# A minibinder against a Syntrophomonas wolfei nucleotidyltransferase domain

The starting design was a 76-residue minibinder that set two helices against the polymerase beta nucleotidyltransferase domain-containing protein of Syntrophomonas wolfei. Every structure and outcome here was computed, and none was measured.

Target sequence: MSTGLSEDILIQAVRLLPEEVYPDIYNYLNTLAEQLELQMPTIEDIKTQFRPVLEKYNISKAYLFGSYARGDHTIKSDIDIQILPLEGQAYLSFDEEFKLTKELNNISKIKVSVVQDDLKERVQKRVMEERVLIYER

Starting binder: SEEEKFKRILKEFKRDAKNFVKYVEENGEDPEDGIEFIKKQVKKYIDRYKLPEDQQVKLKKAGLKAIDELIEIMLQ

Folding the sequences together gives this model.
Amino acid sequence: MSTGLSEDILIQAVRLLPEEVYPDIYNYLNTLAEQLELQMPTIEDIKTQFRPVLEKYNISKAYLFGSYARGDHTIKSDIDIQILPLEGQAYLSFDEEFKLTKELNNISKIKVSVVQDDLKERVQKRVMEERVLIYER
Amino acid sequence: SEEEKFKRILKEFKRDAKNFVKYVEENGEDPEDGIEFIKKQVKKYIDRYKLPEDQQVKLKKAGLKAIDELIEIMLQ
Repeated sequence: MSTGLSEDILIQAVRLLPEEVYPDIYNYLNTLAEQLELQMPTIEDIKTQFRPVLEKYNISKAYLFGSYARGDHTIKSDIDIQILPLEGQAYLSFDEEFKLTKELNNISKIKVSVVQDDLKERVQKRVMEERVLIYER
Repeated sequence: SEEEKFKRILKEFKRDAKNFVKYVEENGEDPEDGIEFIKKQVKKYIDRYKLPEDQQVKLKKAGLKAIDELIEIMLQ
């Protein structure tokens, strides 16, 4: 990459474009990712990378779910994590969940989404079917 | 009872939201990130507890109070 071109400059350029061309931009990025054979993190990569952060918090288990668990993720996909509290303990507080999420996002190039429980019945059923254990205390 | 359950849920949300606003201010976190986080927590609580519409309104009001406080921090 040239020294005159950075992530911030690319973002600025995209903001100047009309939104109707955004699908074309996405398609070019997706095609480039395929041509470069871009290596997205595997489940084992996620386990190894996230363990040092997860173990700092009072959680018993963490599960990967969503497209990374299914294997159909794309360049726009988040890494979706469900965490469970220690048995008999309360869920993480807002500041604990916020800090954990921020720390995971600081070490990951891919956006990380954290939930403590399933919020909708339909989503919960899908999470239970596809989730993969990535951390256990 | 369902009313007592919701009172506990709302009390928990308010406590955590208040403590979170304080955490954002004391630790120099970006208030805009805090606003987004509170919005997500409102949605999570509604879905987690299957709240009916009247309870959703009360929860959203509590979330807006925390968001207003974060906006005040942002405007400093």

Below, residues numbered under 50 belong to the binder and those above 90 to the target. The binder's first helix laid F13, D16, A17, F20 and Y23 along a target helix carrying F94 and F98, and loop residue E29 paired with target K102. The second helix closed around F94 with F37, I38, Q41 and Y45, then ran on toward the target loops at Y91 and K120. Each candidate was compared with the incumbent, the best design up to that point.

## The face against the target helix

After D16G, F37A, K44L and Y45Q, the binder was predicted to bind far more loosely. D16, F37 and Y45 had all touched target F94, while K44 had made a salt bridge to E97 and a hydrogen bond to the V114 backbone. No reliable pose emerged, and no single substitution could be blamed.

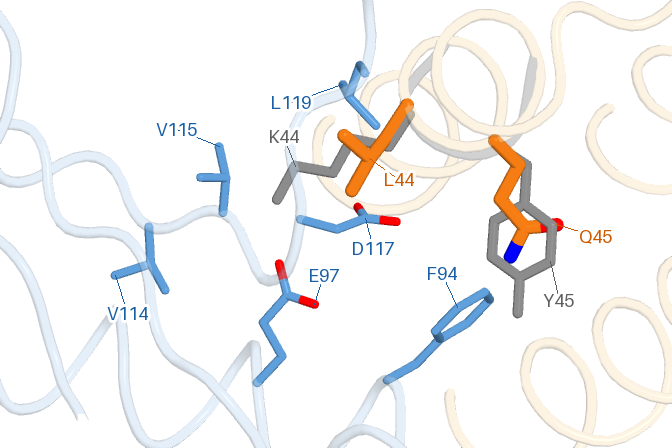
K44L and Y45Q overlaid on the incumbent's pose near target F94, E97 and V114, with old side chains gray, new ones orange and target residues blue. The close-ups each come from a single predicted structure, whose polar contacts are dashed; the discussion ignores those that don't recur across predictions.

What Y23K, F37I, K43Y and D47T did, basically, was reduce predicted binding. Y23 and F37 had both covered target F98, D47 had rested on K120, and K43 had no lasting contact. Losing the rings over F98 may have mattered, but the candidate's placement was too uncertain to tell.

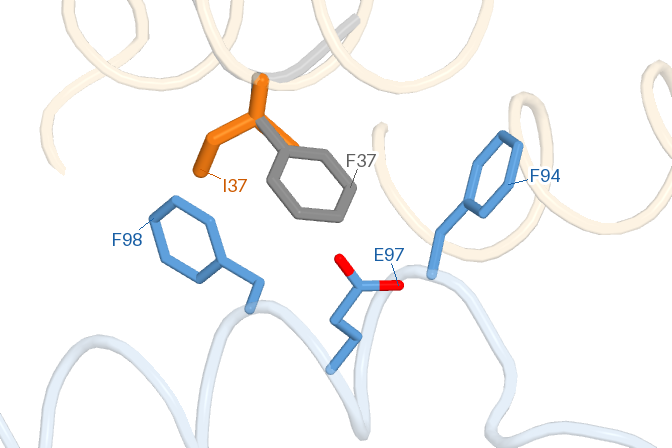
F37I overlaid on the incumbent's pose beside target F94, E97 and F98.

Here is what F37H did to this binder: it lowered predicted affinity. Histidine kept the phenylalanine's contacts with target F94, E97 and F98 and added a hydrogen bond to the F94 backbone. The contacts alone did not explain the decline.

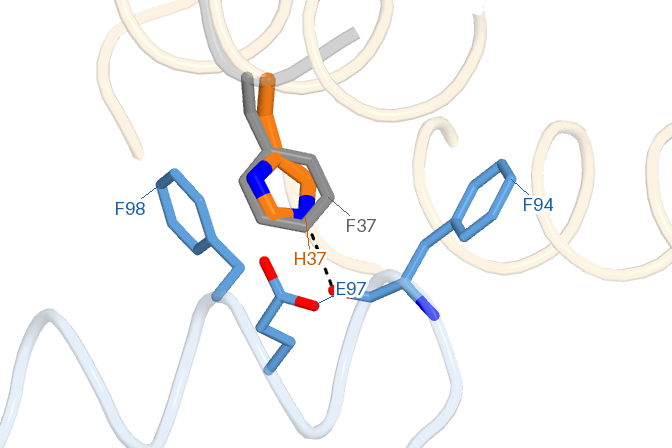
F37H with target F94, E97 and F98.

After D33E, the binder was expected to bind about as before. The longer glutamate still lay against target F98 and now reached K102 for a salt bridge. Exposed charge pairs compete with water, which may be why this one did not displace the incumbent.

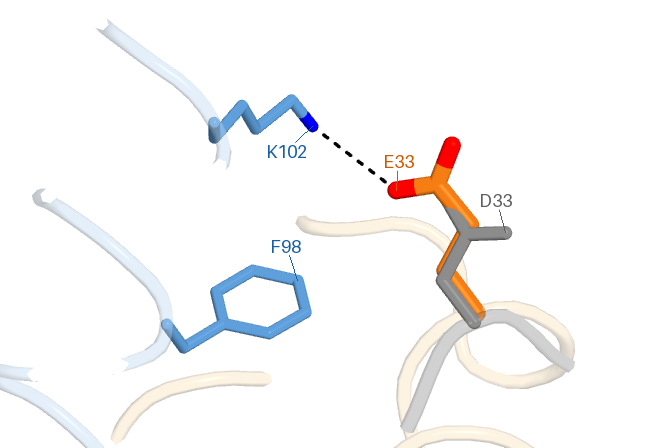
D33E with target F98 and K102.

The effect of F13L was a large drop in predicted binding. F13 had packed against target F94, and with leucine the binder found no dependable position. Since leucine is also hydrophobic, the size or flat shape of the ring probably mattered.

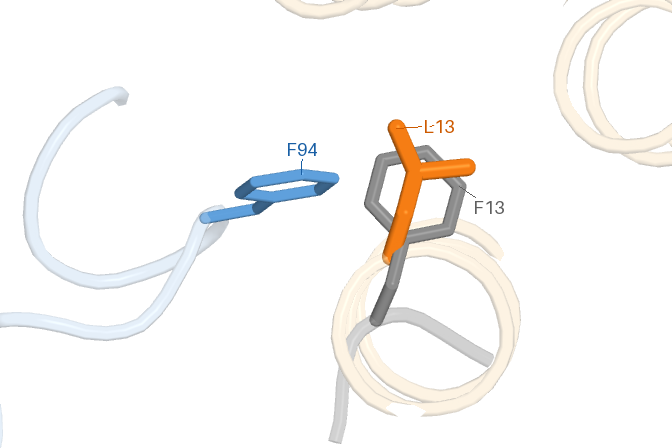
F13L beside target F94.

## The second helix and its neighbors

Here is what D16M, K44M, Y45D and R48F did: they lowered computed affinity. The group removed K44's charge pairing with target E97, replaced R48 against Y91, and put a carboxylate where Y45 had met F94. With the pose unresolved, these effects could not be separated from that of methionine at 16.

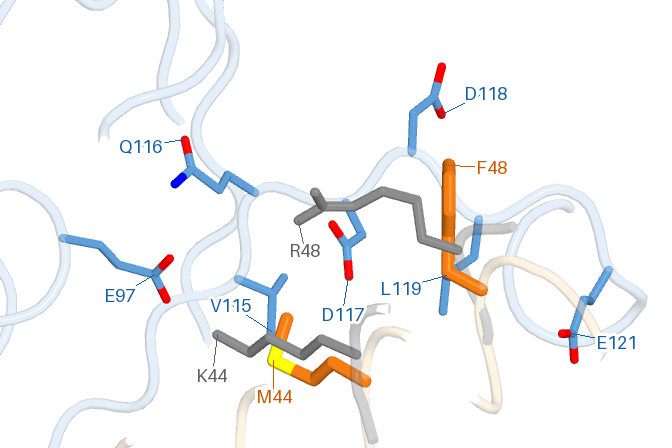
R48F and K44M near target E97, Q116, D117 and D118.

After Q41W, the binder was predicted to hold more loosely. Glutamine had both packed on target F94 and hydrogen-bonded to E97. Tryptophan gave no trustworthy pose, perhaps because its bulky ring could not fit while preserving that polar link.

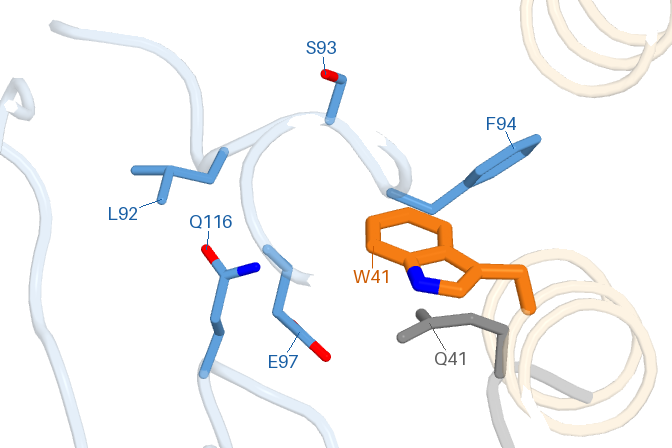
Q41W near target S93, F94 and E97.

What F13Y, F37L, I38M and R48L did was sharply reduce modelled binding, leaving the pose uncertain. F13, F37 and I38 had helped enclose target F94, and R48 had touched Y91. The replacements were largely hydrophobic, suggesting that greasiness alone did not satisfy this surface.

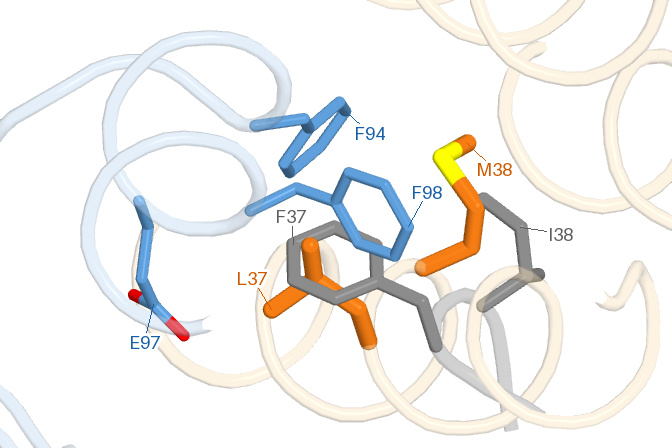
F37L and I38M with target F94, E97 and F98.

With A17Y, F20L, I38A and R48L, predicted affinity fell steeply and no convincing complex formed. A17, F20 and I38 had all bordered target F94, with F20 also spanning D95 and F98. Crowding at 17 and gaps at 20 and 38 were plausible causes, though R48's contact with Y91 was also at stake.

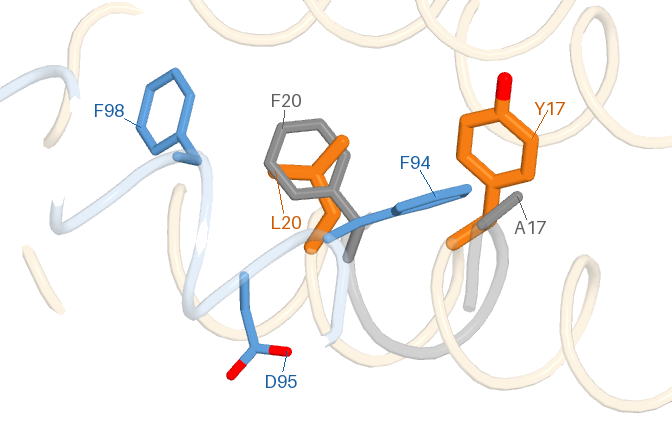
F20L and A17Y with target F94, D95 and F98.

After F37E, the binder was expected to bind more loosely. Glutamate still touched target F98 but gave up the packing on F94 and brought its negative charge close to E97. Lost cover and repulsion probably both contributed.

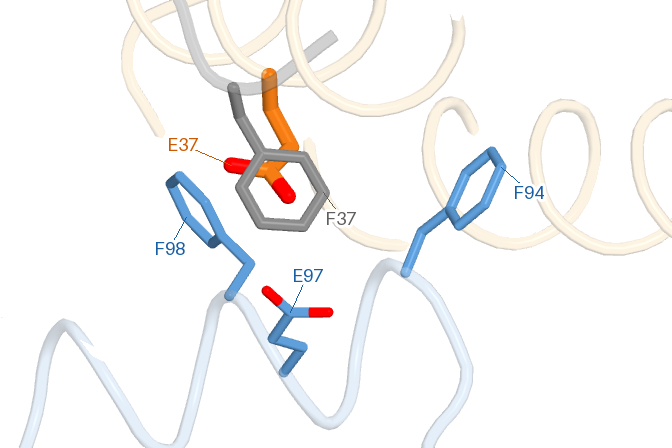
F37E with target F94, E97 and F98.

## Around the target's aromatic side chains

What D16Y, Y45D, R48E and Y49F did, basically, was cut predicted binding severely. D16 had lain against target S93 and F94, Y45 against F94 and R48 against Y91, while Y49 had no persistent contact. New acids near target E97 and D118 may have been unwelcome, but there was no reliable pose to check.

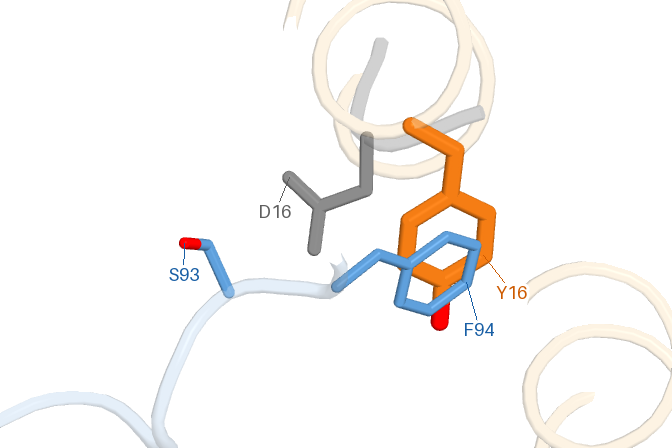
D16Y overlaid on the incumbent's pose beside target S93 and F94.

Here is what Y45T did: it left predicted affinity about the same, and the incumbent stayed. Threonine no longer made the tyrosine's steady contact with target F94, so that contact appeared dispensable.

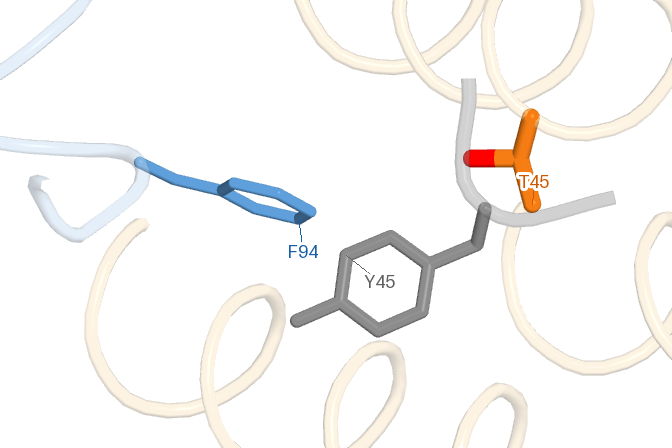
Y45T near target F94.

After F37I alone, the binder was predicted to bind far more loosely and had no settled pose. Isoleucine branches close to the backbone and probably could not reproduce the ring's flat contact across target F94, E97 and F98. The earlier group containing F37I had suffered less, a caution against assuming that effects simply add.

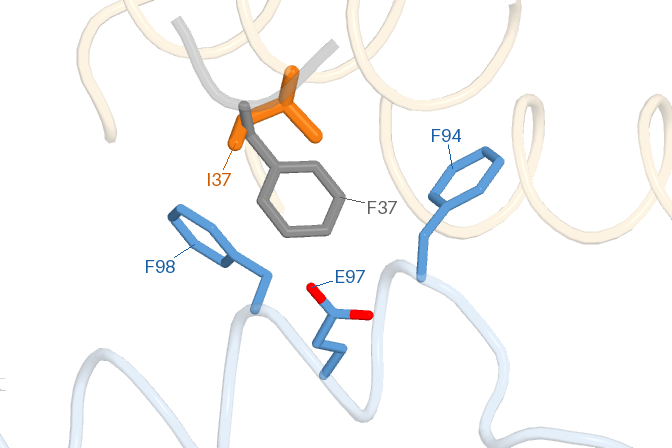
F37I with target F94, E97 and F98.

## Between the target's helix, strand and loops

What K44A did was boost predicted binding, and this candidate became the incumbent. Alanine gave up the salt bridge to target E97 and the hydrogen bond to the V114 backbone, and packed on D118. Binder K40, previously near the like charge of target K111, took over both bonds. The small side chain apparently made room for a better-placed lysine one helical turn away.

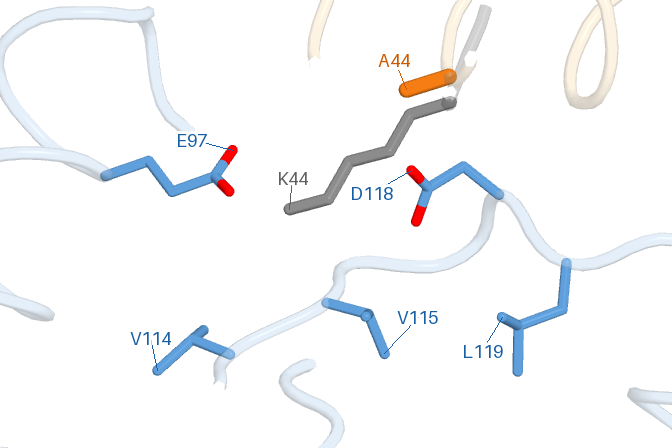
K44A with target E97, V114 and D118.

Here is what F37H did on this new background: it kept computed affinity about level and was not adopted. Histidine again retained the ring contacts and bonded to the target F94 backbone, while A44 lost touch with D118. The earlier penalty had gone, so its effect seemed to depend on the surrounding residues.

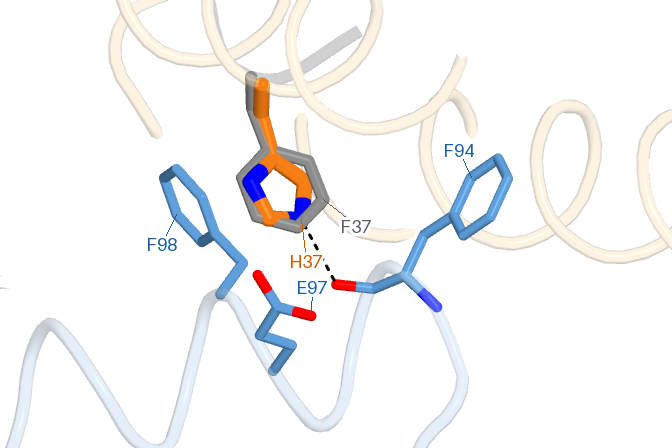
F37H beside target F94, E97 and F98.

After F20R, the binder was expected to bind far more loosely, with no credible pose. F20 had spanned target F94, D95 and F98. Arginine might in principle pair with D95, but a flexible, charged chain was probably poor cover for those rings.

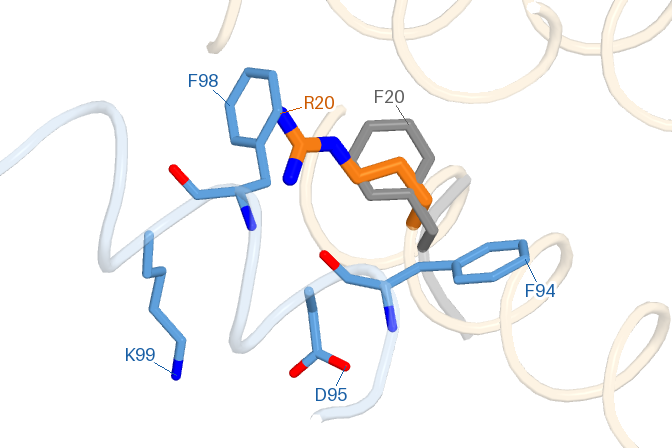
F20R overlaid on the incumbent's pose near target F94, D95, F98 and K99.

The effect of D47N was to strengthen predicted binding, and it joined K44A in the incumbent. Asparagine kept the contact with target K120, packed on D118 and hydrogen-bonded to its backbone. The amide can donate a hydrogen bond where a carboxylate cannot, and it probably also eased repulsion from D118.

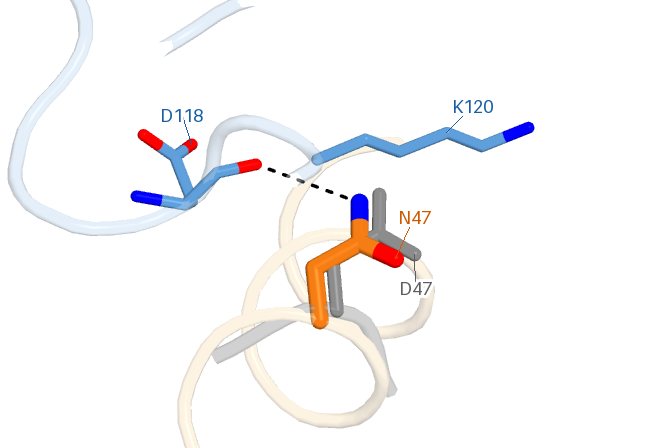
D47N with target D118 and K120.

## Across both binder helices

Here is what A17L, F37Y, Q41S and R48Q did: they greatly lowered predicted affinity. A17, F37 and Q41 had touched target F94, Q41 had bonded to E97, and R48 had packed on Y91 and bonded to the D117 backbone. Larger residues at 17 and 37 or shorter ones at 41 and 48 could have been responsible, but the pose was too doubtful to say.

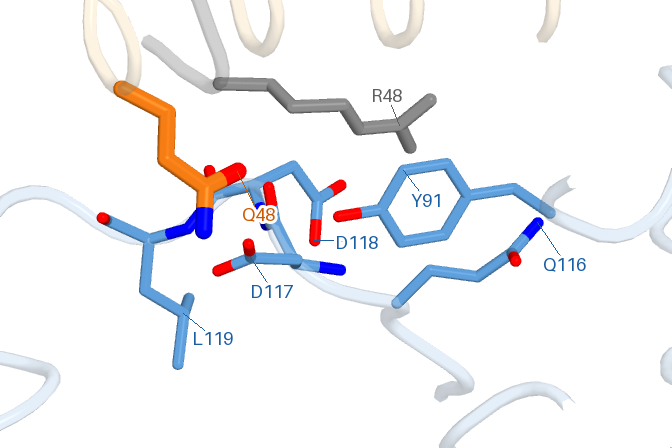
R48Q overlaid on the incumbent's pose near target Y91, D117 and D118.

After D16Q, D33E, F37H and Y45F, the binder was predicted to bind tighter and became the incumbent. Q16 and H37 kept their predecessors' packing and each hydrogen-bonded to the target F94 backbone. E33 added a salt bridge to K102, and F45 stayed on F94. Meanwhile A17 and I38 lost contact with F94, and E29 stopped packing on K102 but kept its salt bridge. Neither D33E nor F37H had helped alone, and the other substitutions were never isolated, so the gain belonged to the group.

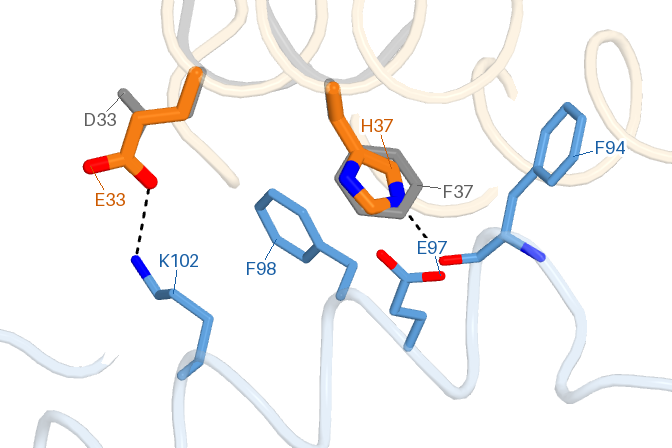
F37H and D33E with target F94, E97, F98 and K102.

## The assembled interface

The best design overall carried D16Q, D33E, F37H, K44A, Y45F and D47N. It was predicted to bind far better than the start, with a confidently modelled interface.

Final binder: SEEEKFKRILKEFKRQAKNFVKYVEENGEDPEEGIEHIKKQVKAFINRYKLPEDQQVKLKKAGLKAIDELIEIMLQ

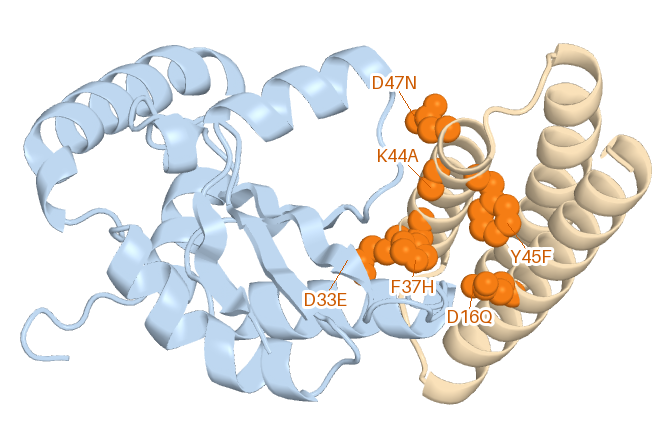
The whole final complex, with the target pale blue, the binder pale orange and side chains that differ from the start as orange spheres.

The predictions favored flat rings around target F94 and F98: phenylalanine at binder positions 13 and 20, and phenylalanine or, in a suitable background, histidine at 37. Position 45 was more forgiving. Polar side chains suited the borders, with Q41 and K40 serving target E97 and, in the final model, Q16 bonding to the F94 backbone and E29 and E33 pairing with K102. Toward the target's D118 loop, the models preferred a small residue at 44 and a neutral amide at 47, with R48 retained against Y91 and D118.

The predictions argued against leucine at 13, arginine at 20, isoleucine or glutamate at 37, and tryptophan at 41. Remodelling several positions around target F94 at once usually fared poorly, and the group that improved predicted binding kept rings at 37 and 45 and left F13, F20 and Q41 in place.